The target, a STAS domain-containing protein: MSLLLEREDATLEVVDGNVLTIRGEADFDSAGPLAQAGRHWLADQPENAKVSFDLTGVQIPSSAVLSVLLVWVRSVQRHSLSLQRVALSSALKRLMDITELAPLLPAVETTCVEPMQTPR

The starting binder, a nanobody: EVQLVESGGRLVRTGGSLRLSCAASGFTGDILVYGWFRQAPGKEREVVAAIYAETGNSWHADFVKGRFTISRDNAKNTVYLQMNSLKPEDTAVYYCAALELSESEDYVSVSLYWGQGTQVTVSS

This is the structural model for those sequences.
Amino acid sequence: MSLLLEREDATLEVVDGNVLTIRGEADFDSAGPLAQAGRHWLADQPENAKVSFDLTGVQIPSSAVLSVLLVWVRSVQRHSLSLQRVALSSALKRLMDITELAPLLPAVETTCVEPMQTPR
Amino acid sequence: EVQLVESGGRLVRTGGSLRLSCAASGFTGDILVYGWFRQAPGKEREVVAAIYAETGNSWHADFVKGRFTISRDNAKNTVYLQMNSLKPEDTAVYYCAALELSESEDYVSVSLYWGQGTQVTVSS
């Protein structure tokens, strides 16, 4: 387990050597640093490395956390990594659905801990 | 200013083919994903296909697999939808979408842009 960023309201850690994990708040003030720290870690991974994202610890979803997720997705694409799983809280999944971002990211297999089905 | 301009929608017969185009301009950040959506009268807008601009990796909805193909030409900032084996159920307004991602040391933002739509009508 490696701590990549520690802020008063949020942390970024690597769990199990390959799970980029946010806990706490990814608000407007923390989104840039969180995005950057994760992007730097992803850029250091070898080609075809298997990585996953865990955002289930984000307590209050916002457009800021969606932007962080998208920066990391771009980094996965740029560095030819293998994104295995993206775990989202139910509230964050709902926000992605409302903003119509989910249909544009079909290569990312999102998993919601509580509701796995979303009515459409 | 950001603009997405679709073209190519028209009336075609069942079984016919059609190619839609969408020219993108005015972006200051990176385009992460282009998408094609469609909306039939009285129905919700639904995704048809999407493509990562940088890599060309793409995805197609199950209801169009084998019939429609998304592609892009980064030199022209243009995304295409090749539509084959058209059915009356494909009648809809087709919209181009682009997801712009901007990042600096101090901020990160995402913006989703839509074109005006182009009408595709498939007759029996």
């Amino acid at each position: 387990m490696s701590l990549l960023l520690e802020r008063e309201d949020a942390t970024l850690e690597v769990v199990d050597g390959n799970v980029l994990t946010i806990r706490g708040e990814a608000d407007f003030d923390s989104a840039g640093p969180l995005a950057q720290a994760g992007r730097h870690w992803l850029a250091d991974q070898p080609e075809n490395a298997k990585v996953s994202f865990d955002l289930t610890g984000v307590q209050i979803p916002s457009s800021a956390v969606l932007s962080v997720l998208l920066v990391w997705v771009r980094s996965v694409q740029r560095h030819s990594l293998s994104l295995q799983r993206v775990a989202l809280s139910s509230a964050l999944k709902r926000l992605m659905d409302i903003t119509e971002l989910a249909p544009l990211l079909p290569a990312v297999e999102t998993t919601c801990v509580e509701p796995m089905q979303t009515p459409r | 200013e950001v603009q997405l301009v679709e073209s190519g929608g028209r009336l075609v017969r069942t079984g016919g083919s059609l190619r839609l185009s969408c020219a993108a301009s005015g972006f200051t950040g990176d385009i992460l994903v282009y998408g094609w959506f469609r909306q039939a009268p009285g129905k919700e807008r639904e995704v048809v296909a999407a493509i990562y601009a940088e890599t060309g990796n793409s995805w197609h909805a199950d209801f169009v697999k084998g019939r429609f193909t998304i592609s892009r030409d980064n030199a022209k900032n243009t995304v295409y939808l090749q539509m084959n084996s058209l059915k009356p159920e494909d009648t809809a307004v087709y919209y181009c979408a682009a997801l712009e991602l901007s990042e600096s040391e101090d901020y990160v933002s995402v913006s989703l842009y839509w074109g005006q739509g182009t009408q595709v009508t498939v007759s029996s």

The site centred on a target helix bearing Ser67, Leu70, Val71, Arg74, Gln77 and Arg78, and on a neighbouring stretch from Glu100 to Ala107. The binder covered the hydrophobic residues with its three CDR loops and part of its framework, while its Asp30, Glu54 and Glu103 formed salt bridges with target arginines.

Residues are numbered sequentially along each chain, without an antibody numbering scheme. All structures and outcomes here are predictions from a structural model, unverified by measurement. Each variant was compared with its parent, the best design up to that point.

## Variant 1: V108L

With V108L, the binder was expected to bind about as tightly as the parent. In CDR3, Val108 lay against target Ala31, Ser67 and Val71. Leucine kept the latter two but lost Ala31, and binder Glu103 slipped off target Val71. The extra carbon found no new partner, and valine stayed.

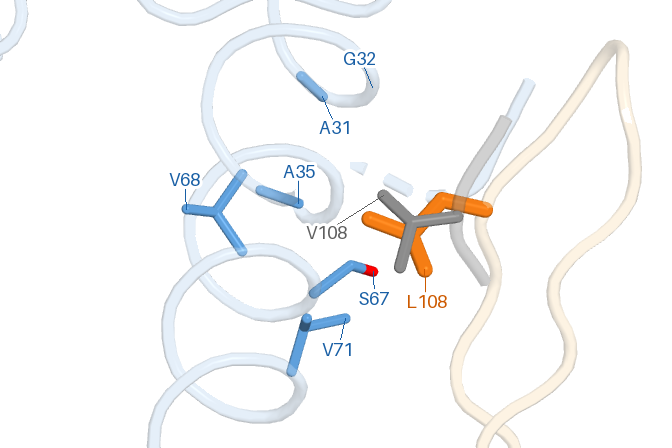
V108L, with the old side chain in gray, the new one in orange, and target residues including Ala31, Ser67 and Val71 in blue. Each close-up shows one of several predicted models, with close polar atoms joined by dashes; the discussion ignores those that don't recur across predictions.

## Variant 2: T55I+L112N

Predicted binding, given T55I+L112N, dropped sharply. In the parent, Thr55 of CDR2 hydrogen-bonded to target Gln77, while Leu112 of CDR3 grazed target Thr99, Glu100 and Leu104. The variant could not be placed reliably on the target. Losing the threonine hydroxyl or putting an amide near a hydrophobic patch might have hurt, but neither mutation could be singled out.

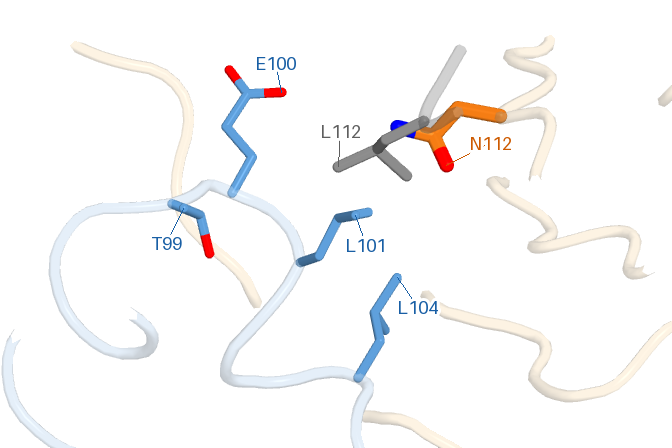
L112N beside target Thr99, Glu100, Leu101 and Leu104.

## Variant 3: L112Y

The short version for L112Y: no predicted change in binding. Where leucine had only brushed the surface, tyrosine rested on target Glu100 and Leu104 and hydrogen-bonded to the Glu100 backbone. Binder Leu99 meanwhile shifted from target Leu70 to Leu104. The added contacts brought no clear advantage, and the mutation was not kept.

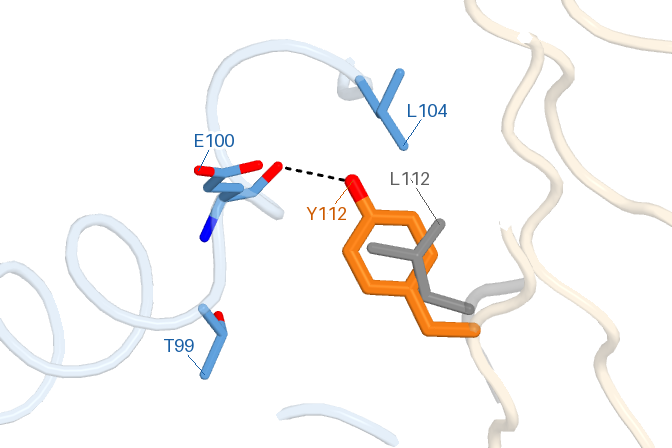
L112Y with target Thr99, Glu100 and Leu104.

## Variant 4: T55Y

With T55Y, the binder was expected to bind less tightly. Tyrosine lay against target Gln77 and Arg78 but lacked threonine's hydrogen bond to Gln77, and binder Tyr52 lost contact with target Val73. Although tyrosine also has a hydroxyl, it probably sat too far from the backbone to do the same job.

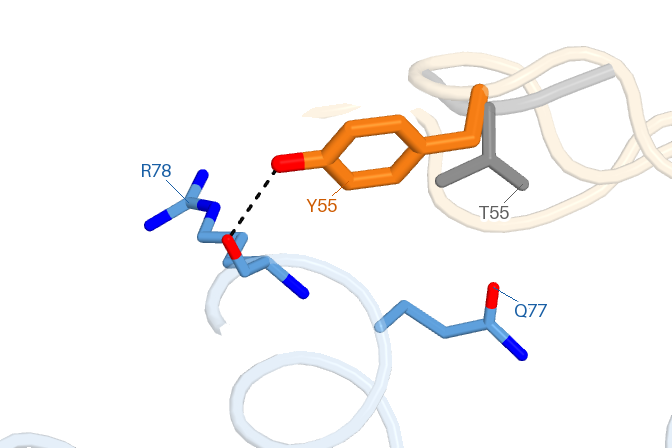
T55Y next to target Gln77 and Arg78.

## Variant 5: Y52A

Modelled binding, given Y52A, fell steeply. In CDR2, Tyr52 had spanned target Val73, Gln77 and Ala107, linking the two parts of the site. With alanine, no dependable binding arrangement emerged. A methyl group presumably could not cover the surface that the ring had occupied.

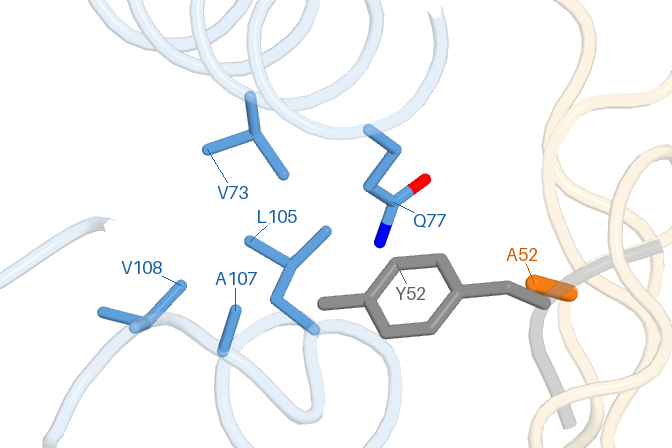
Y52A among target Val73, Gln77 and Ala107.

## Variant 6: L101F+L112Y

The short version for L101F+L112Y: binding was predicted to be much worse. Binder Leu101, in CDR3, had nestled among target Leu70, Val71 and Arg74, while binder Leu112 made only glancing contact. The variant's position on the target was uncertain. Since L112Y alone had been neutral, suspicion fell on the phenylalanine or on the combination.

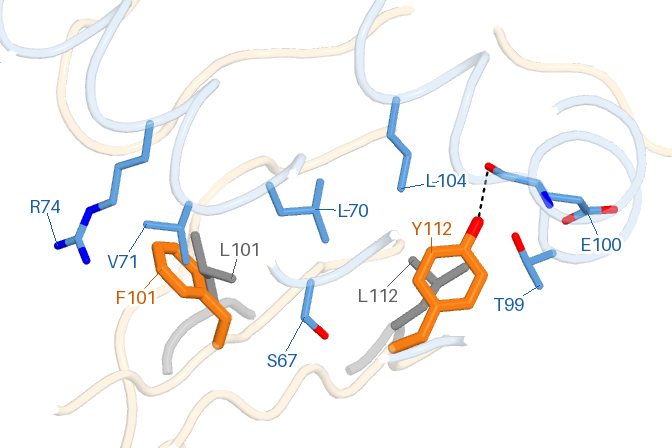
L101F+L112Y with target residues including Leu70, Val71, Arg74, Glu100 and Leu104.

## Variant 7: L32Y

With L32Y, the binder was expected to hold on about as tightly as before. In CDR1, Leu32 touched target Leu70 and Arg74. Tyrosine kept Arg74, gave up Leu70, reached target Leu105 and hydrogen-bonded to target Gln77. Binder Val108 and Leu112 also picked up target Ala35 and Leu101, respectively.

However, binder Thr55 lost its hold on Gln77, and binder Tyr52 left target Val73. Gains and losses apparently cancelled, and the parent was retained.

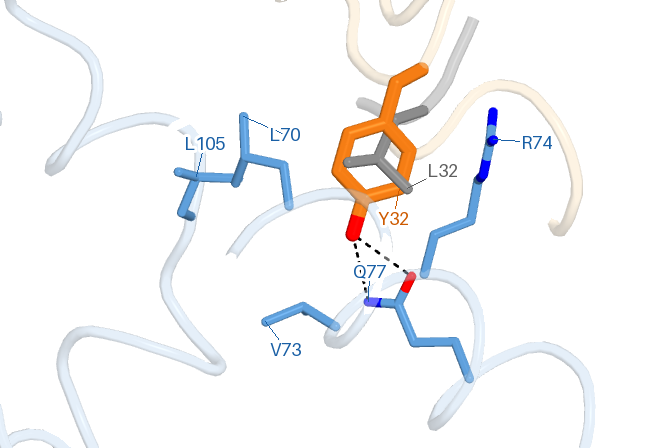
L32Y near target Leu70, Arg74, Gln77 and Leu105.

## Variant 8: L101F

Computed binding, given L101F alone, dropped. Phenylalanine met the same target residues as leucine, namely Leu70, Val71 and Arg74. Elsewhere, binder Val108 lost target Ala31, and target Pro106 passed from binder Trp59 to Tyr52, suggesting that the larger ring nudged the binder out of register. The penalty was milder than it had been alongside L112Y.

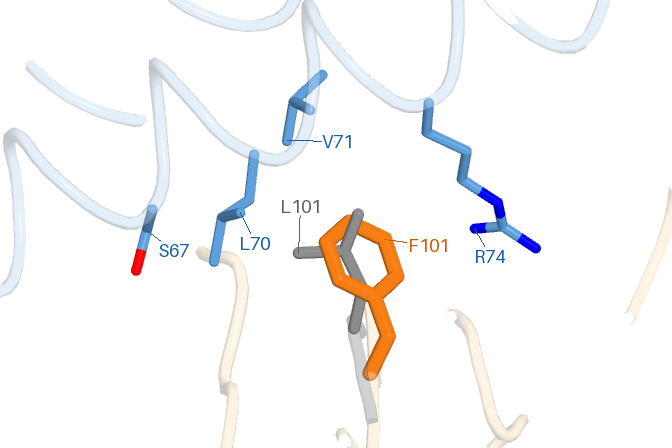
L101F against target Ser67, Leu70, Val71 and Arg74.

## Variant 9: L101E

The short version for L101E: the model predicted far weaker binding. No trustworthy complex was obtained. Glutamate could in principle have paired with target Arg74, but the leucine it replaced also covered target Leu70 and Val71. Burying a charge against those hydrocarbon side chains probably cost more than a salt bridge could repay.

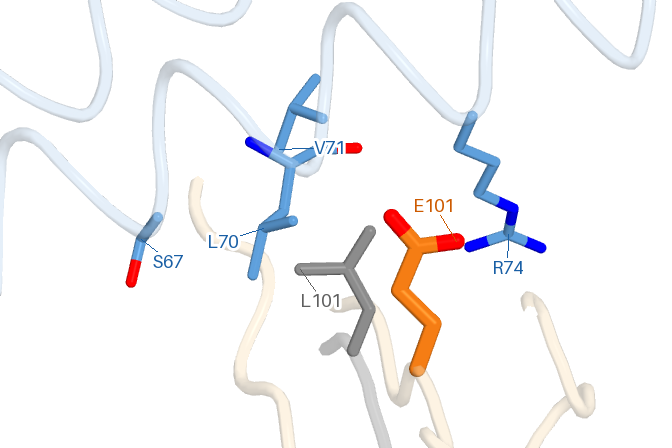
L101E with target Ser67, Leu70, Val71 and Arg74.

## Variant 10: Y52G

With Y52G, the binder was expected to bind far less tightly. Glycine removed the whole side chain that had rested on target Val73, Gln77 and Ala107, and the binder had no well-defined placement. Added loop flexibility may have contributed, but the similar result with alanine pointed to the missing tyrosine itself.

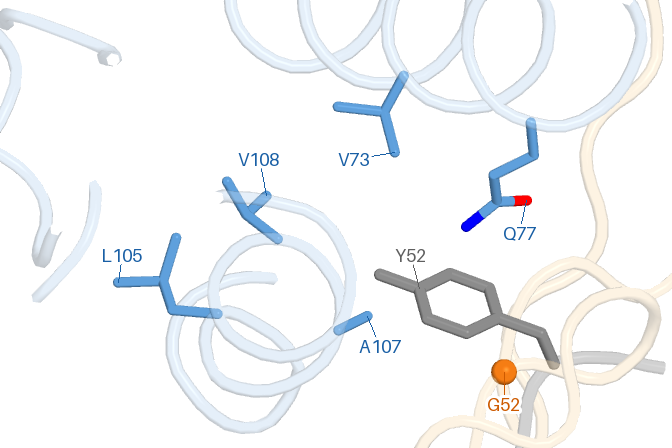
Y52G beside target Val73, Gln77 and Ala107.

## Variant 11: E54W

Predicted binding, given E54W, dropped heavily. In CDR2, Glu54 had lain along target Arg78 and formed a salt bridge with it. The variant's contacts were too uncertain to read. Tryptophan can stack on arginine, but here a bulky neutral ring seemed a poor substitute for a complementary charge.

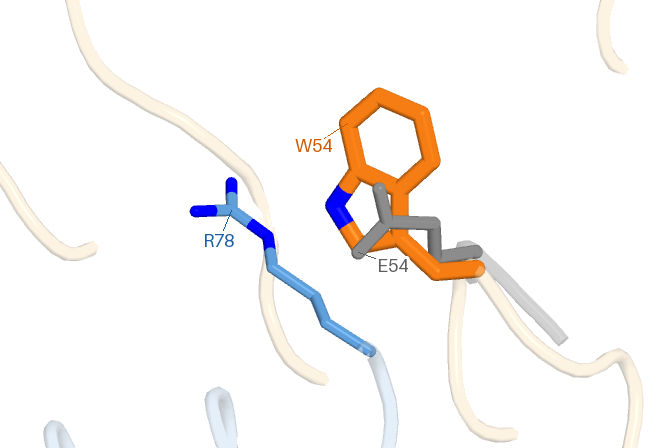
E54W near target Arg78, with the variant overlaid on the parent's pose.

## Variant 12: T55P

The short version for T55P: binding was predicted to worsen. Proline still touched target Gln77 but had no hydroxyl to bond with it, and binder Tyr52 lost target Val73. The same losses had accompanied T55Y, which suggested that threonine's hydrogen bond helped to seat CDR2.

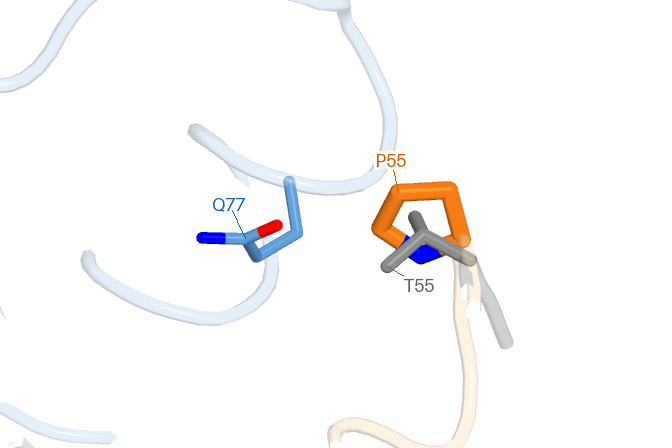
T55P alongside target Gln77.

## Variant 13: L99V

With L99V, the binder was expected to bind more tightly. In CDR3, Leu99 had touched target Leu70 and Leu101. The shorter valine kept only the latter, while binder Tyr107 gained contact with target Phe28. Valine may have let the loop settle differently, though the contacts did not clearly explain the gain. This variant became the parent.

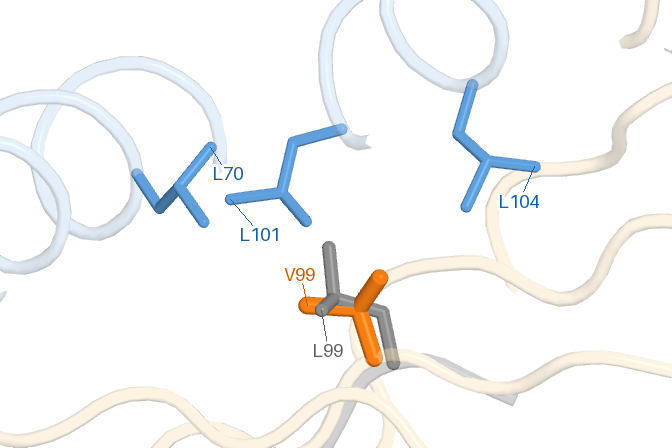
L99V with target Leu70, Leu101 and Leu104.

## Variant 14: E105P

Modelled binding, given E105P, stayed level with the new parent. In CDR3, Glu105 had used its backbone to hydrogen-bond to target Gln36. Proline lost that bond and merely skimmed target Gly32, Pro33 and Gln36. Perhaps the bond was worth little, or a stiffer loop compensated. The mutation was not carried forward.

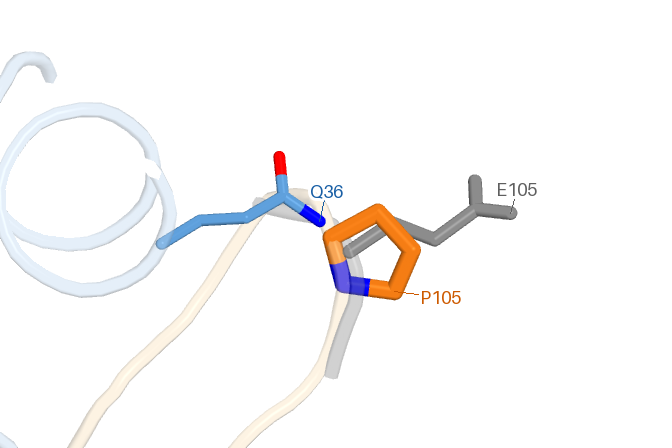
E105P next to target Gln36.

## Variant 15: S102N+Y107S

The short version for S102N+Y107S: binding was predicted to improve. Binder position 102 had no lasting contact with the target as either serine or asparagine. Replacing binder Tyr107 with serine exchanged the packing against target Phe28 for a faint touch on Gly32. These contacts did not account for the improvement, and neither CDR3 mutation was tested alone. Both joined L99V in the parent.

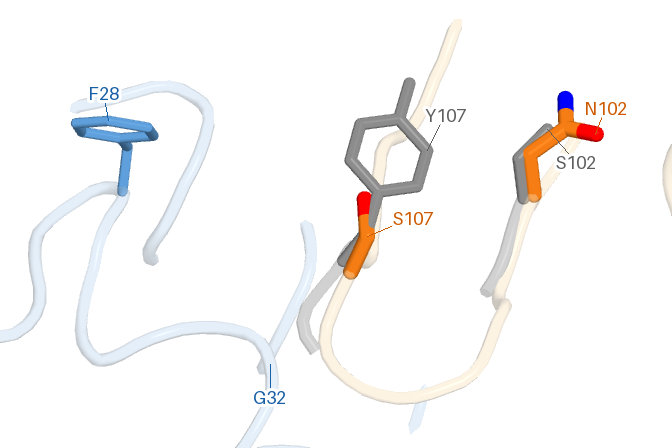
S102N+Y107S with target Phe28 and Gly32.

## Variant 16: Y52R

With Y52R, the binder was expected to bind much less tightly. In this parent, Tyr52 sat on target Val73 and Gln77, whereas arginine yielded no reliable complex. Taken with the alanine and glycine results, this suggested that the position needed tyrosine's broad, uncharged ring, and that length alone would not do.

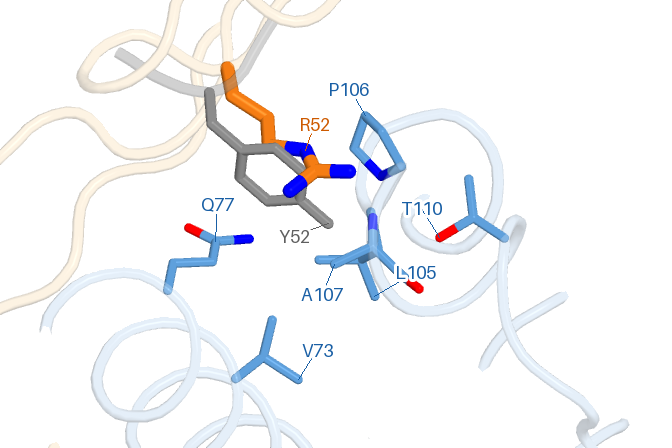
Y52R among target residues including Val73, Gln77 and Pro106.

## Variant 17: G35K

Computed binding, given G35K, fell sharply. In CDR1, Gly35 had scarcely reached target Leu104. Lysine hydrogen-bonded to the backbone of target Glu100, while binder Val33 gained packing against Leu104 and binder Tyr52 bonded to its backbone. Yet binder Phe37 and Ala50 both lost Leu104. The long, charged side chain probably disrupted the hydrophobic cradle for that target leucine, outweighing the new bonds.

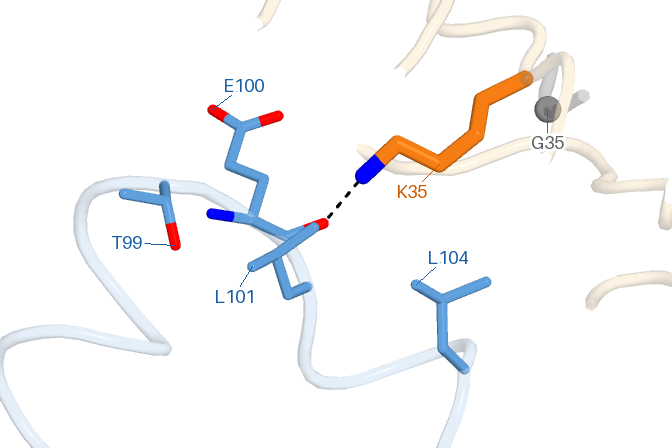
G35K beside target Thr99, Glu100, Leu101 and Leu104.

## Variant 18: V110F

The short version for V110F: the model predicted stronger binding. In CDR3, Val110 had touched target Ser67 and Leu70, with a backbone hydrogen bond to Ser67. Phenylalanine lost the bond but kept both neighbours and extended to target Ser63, Leu66 and Leu101. Binder Val33 also gained target Leu104, and binder Leu101 gained target Val71. The ring appeared to fill a largely hydrophobic space beyond valine's reach, and it was kept.

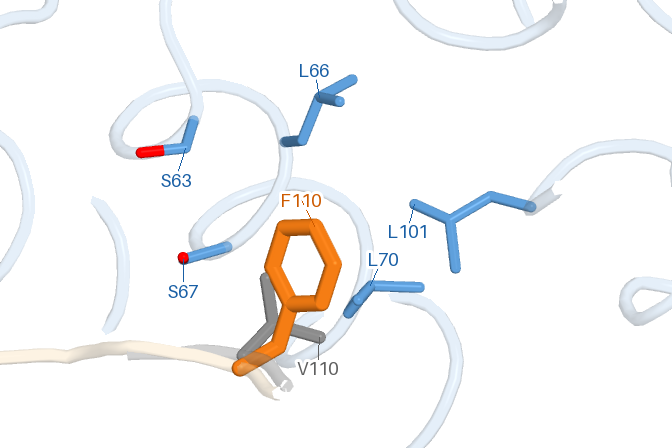
V110F among target Ser63, Leu66, Ser67, Leu70 and Leu101.

## The final design and what the target favors

The best design carried L99V+S102N+Y107S+V110F and was predicted to bind far better than the starting nanobody.

Its sequence: EVQLVESGGRLVRTGGSLRLSCAASGFTGDILVYGWFRQAPGKEREVVAAIYAETGNSWHADFVKGRFTISRDNAKNTVYLQMNSLKPEDTAVYYCAAVELNESEDSVSFSLYWGQGTQVTVSS

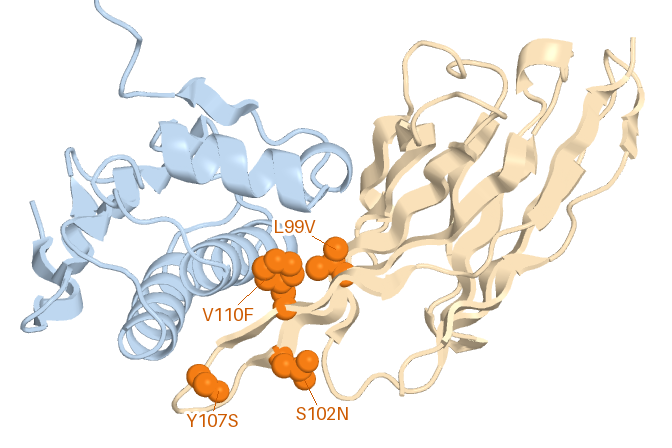
The whole final complex, with the target in pale blue, the binder in pale orange and the side chains changed from the start as orange spheres.

The predictions favored a closely fitted hydrophobic centre. Around target Leu70, that meant phenylalanine at binder position 110, leucine at 101 and the smaller valine nearby at 99. Target Pro103 and Leu104 were enclosed by binder Val33, Phe37, Val47, Ala50 and Trp59, with Gly35 apparently leaving room. In CDR2, the preference was for tyrosine's ring at 52, threonine at 55 to hydrogen-bond with target Gln77, and an acidic side chain at 54 facing target Arg78. Binder Asp30, Arg45 and Glu103 supplied further salt bridges, though they were never varied.

Binder positions 32, 105, 108 and 112 each tolerated a substitution without benefit, and the small polar residues at 102 and 107 were favored as a pair. The predictions argued against putting charge into the hydrophobic contacts at binder positions 35, 52 and 101, stripping the ring from 52, enlarging 101, or trading the polar partnerships at 54 and 55 for bulk or packing alone.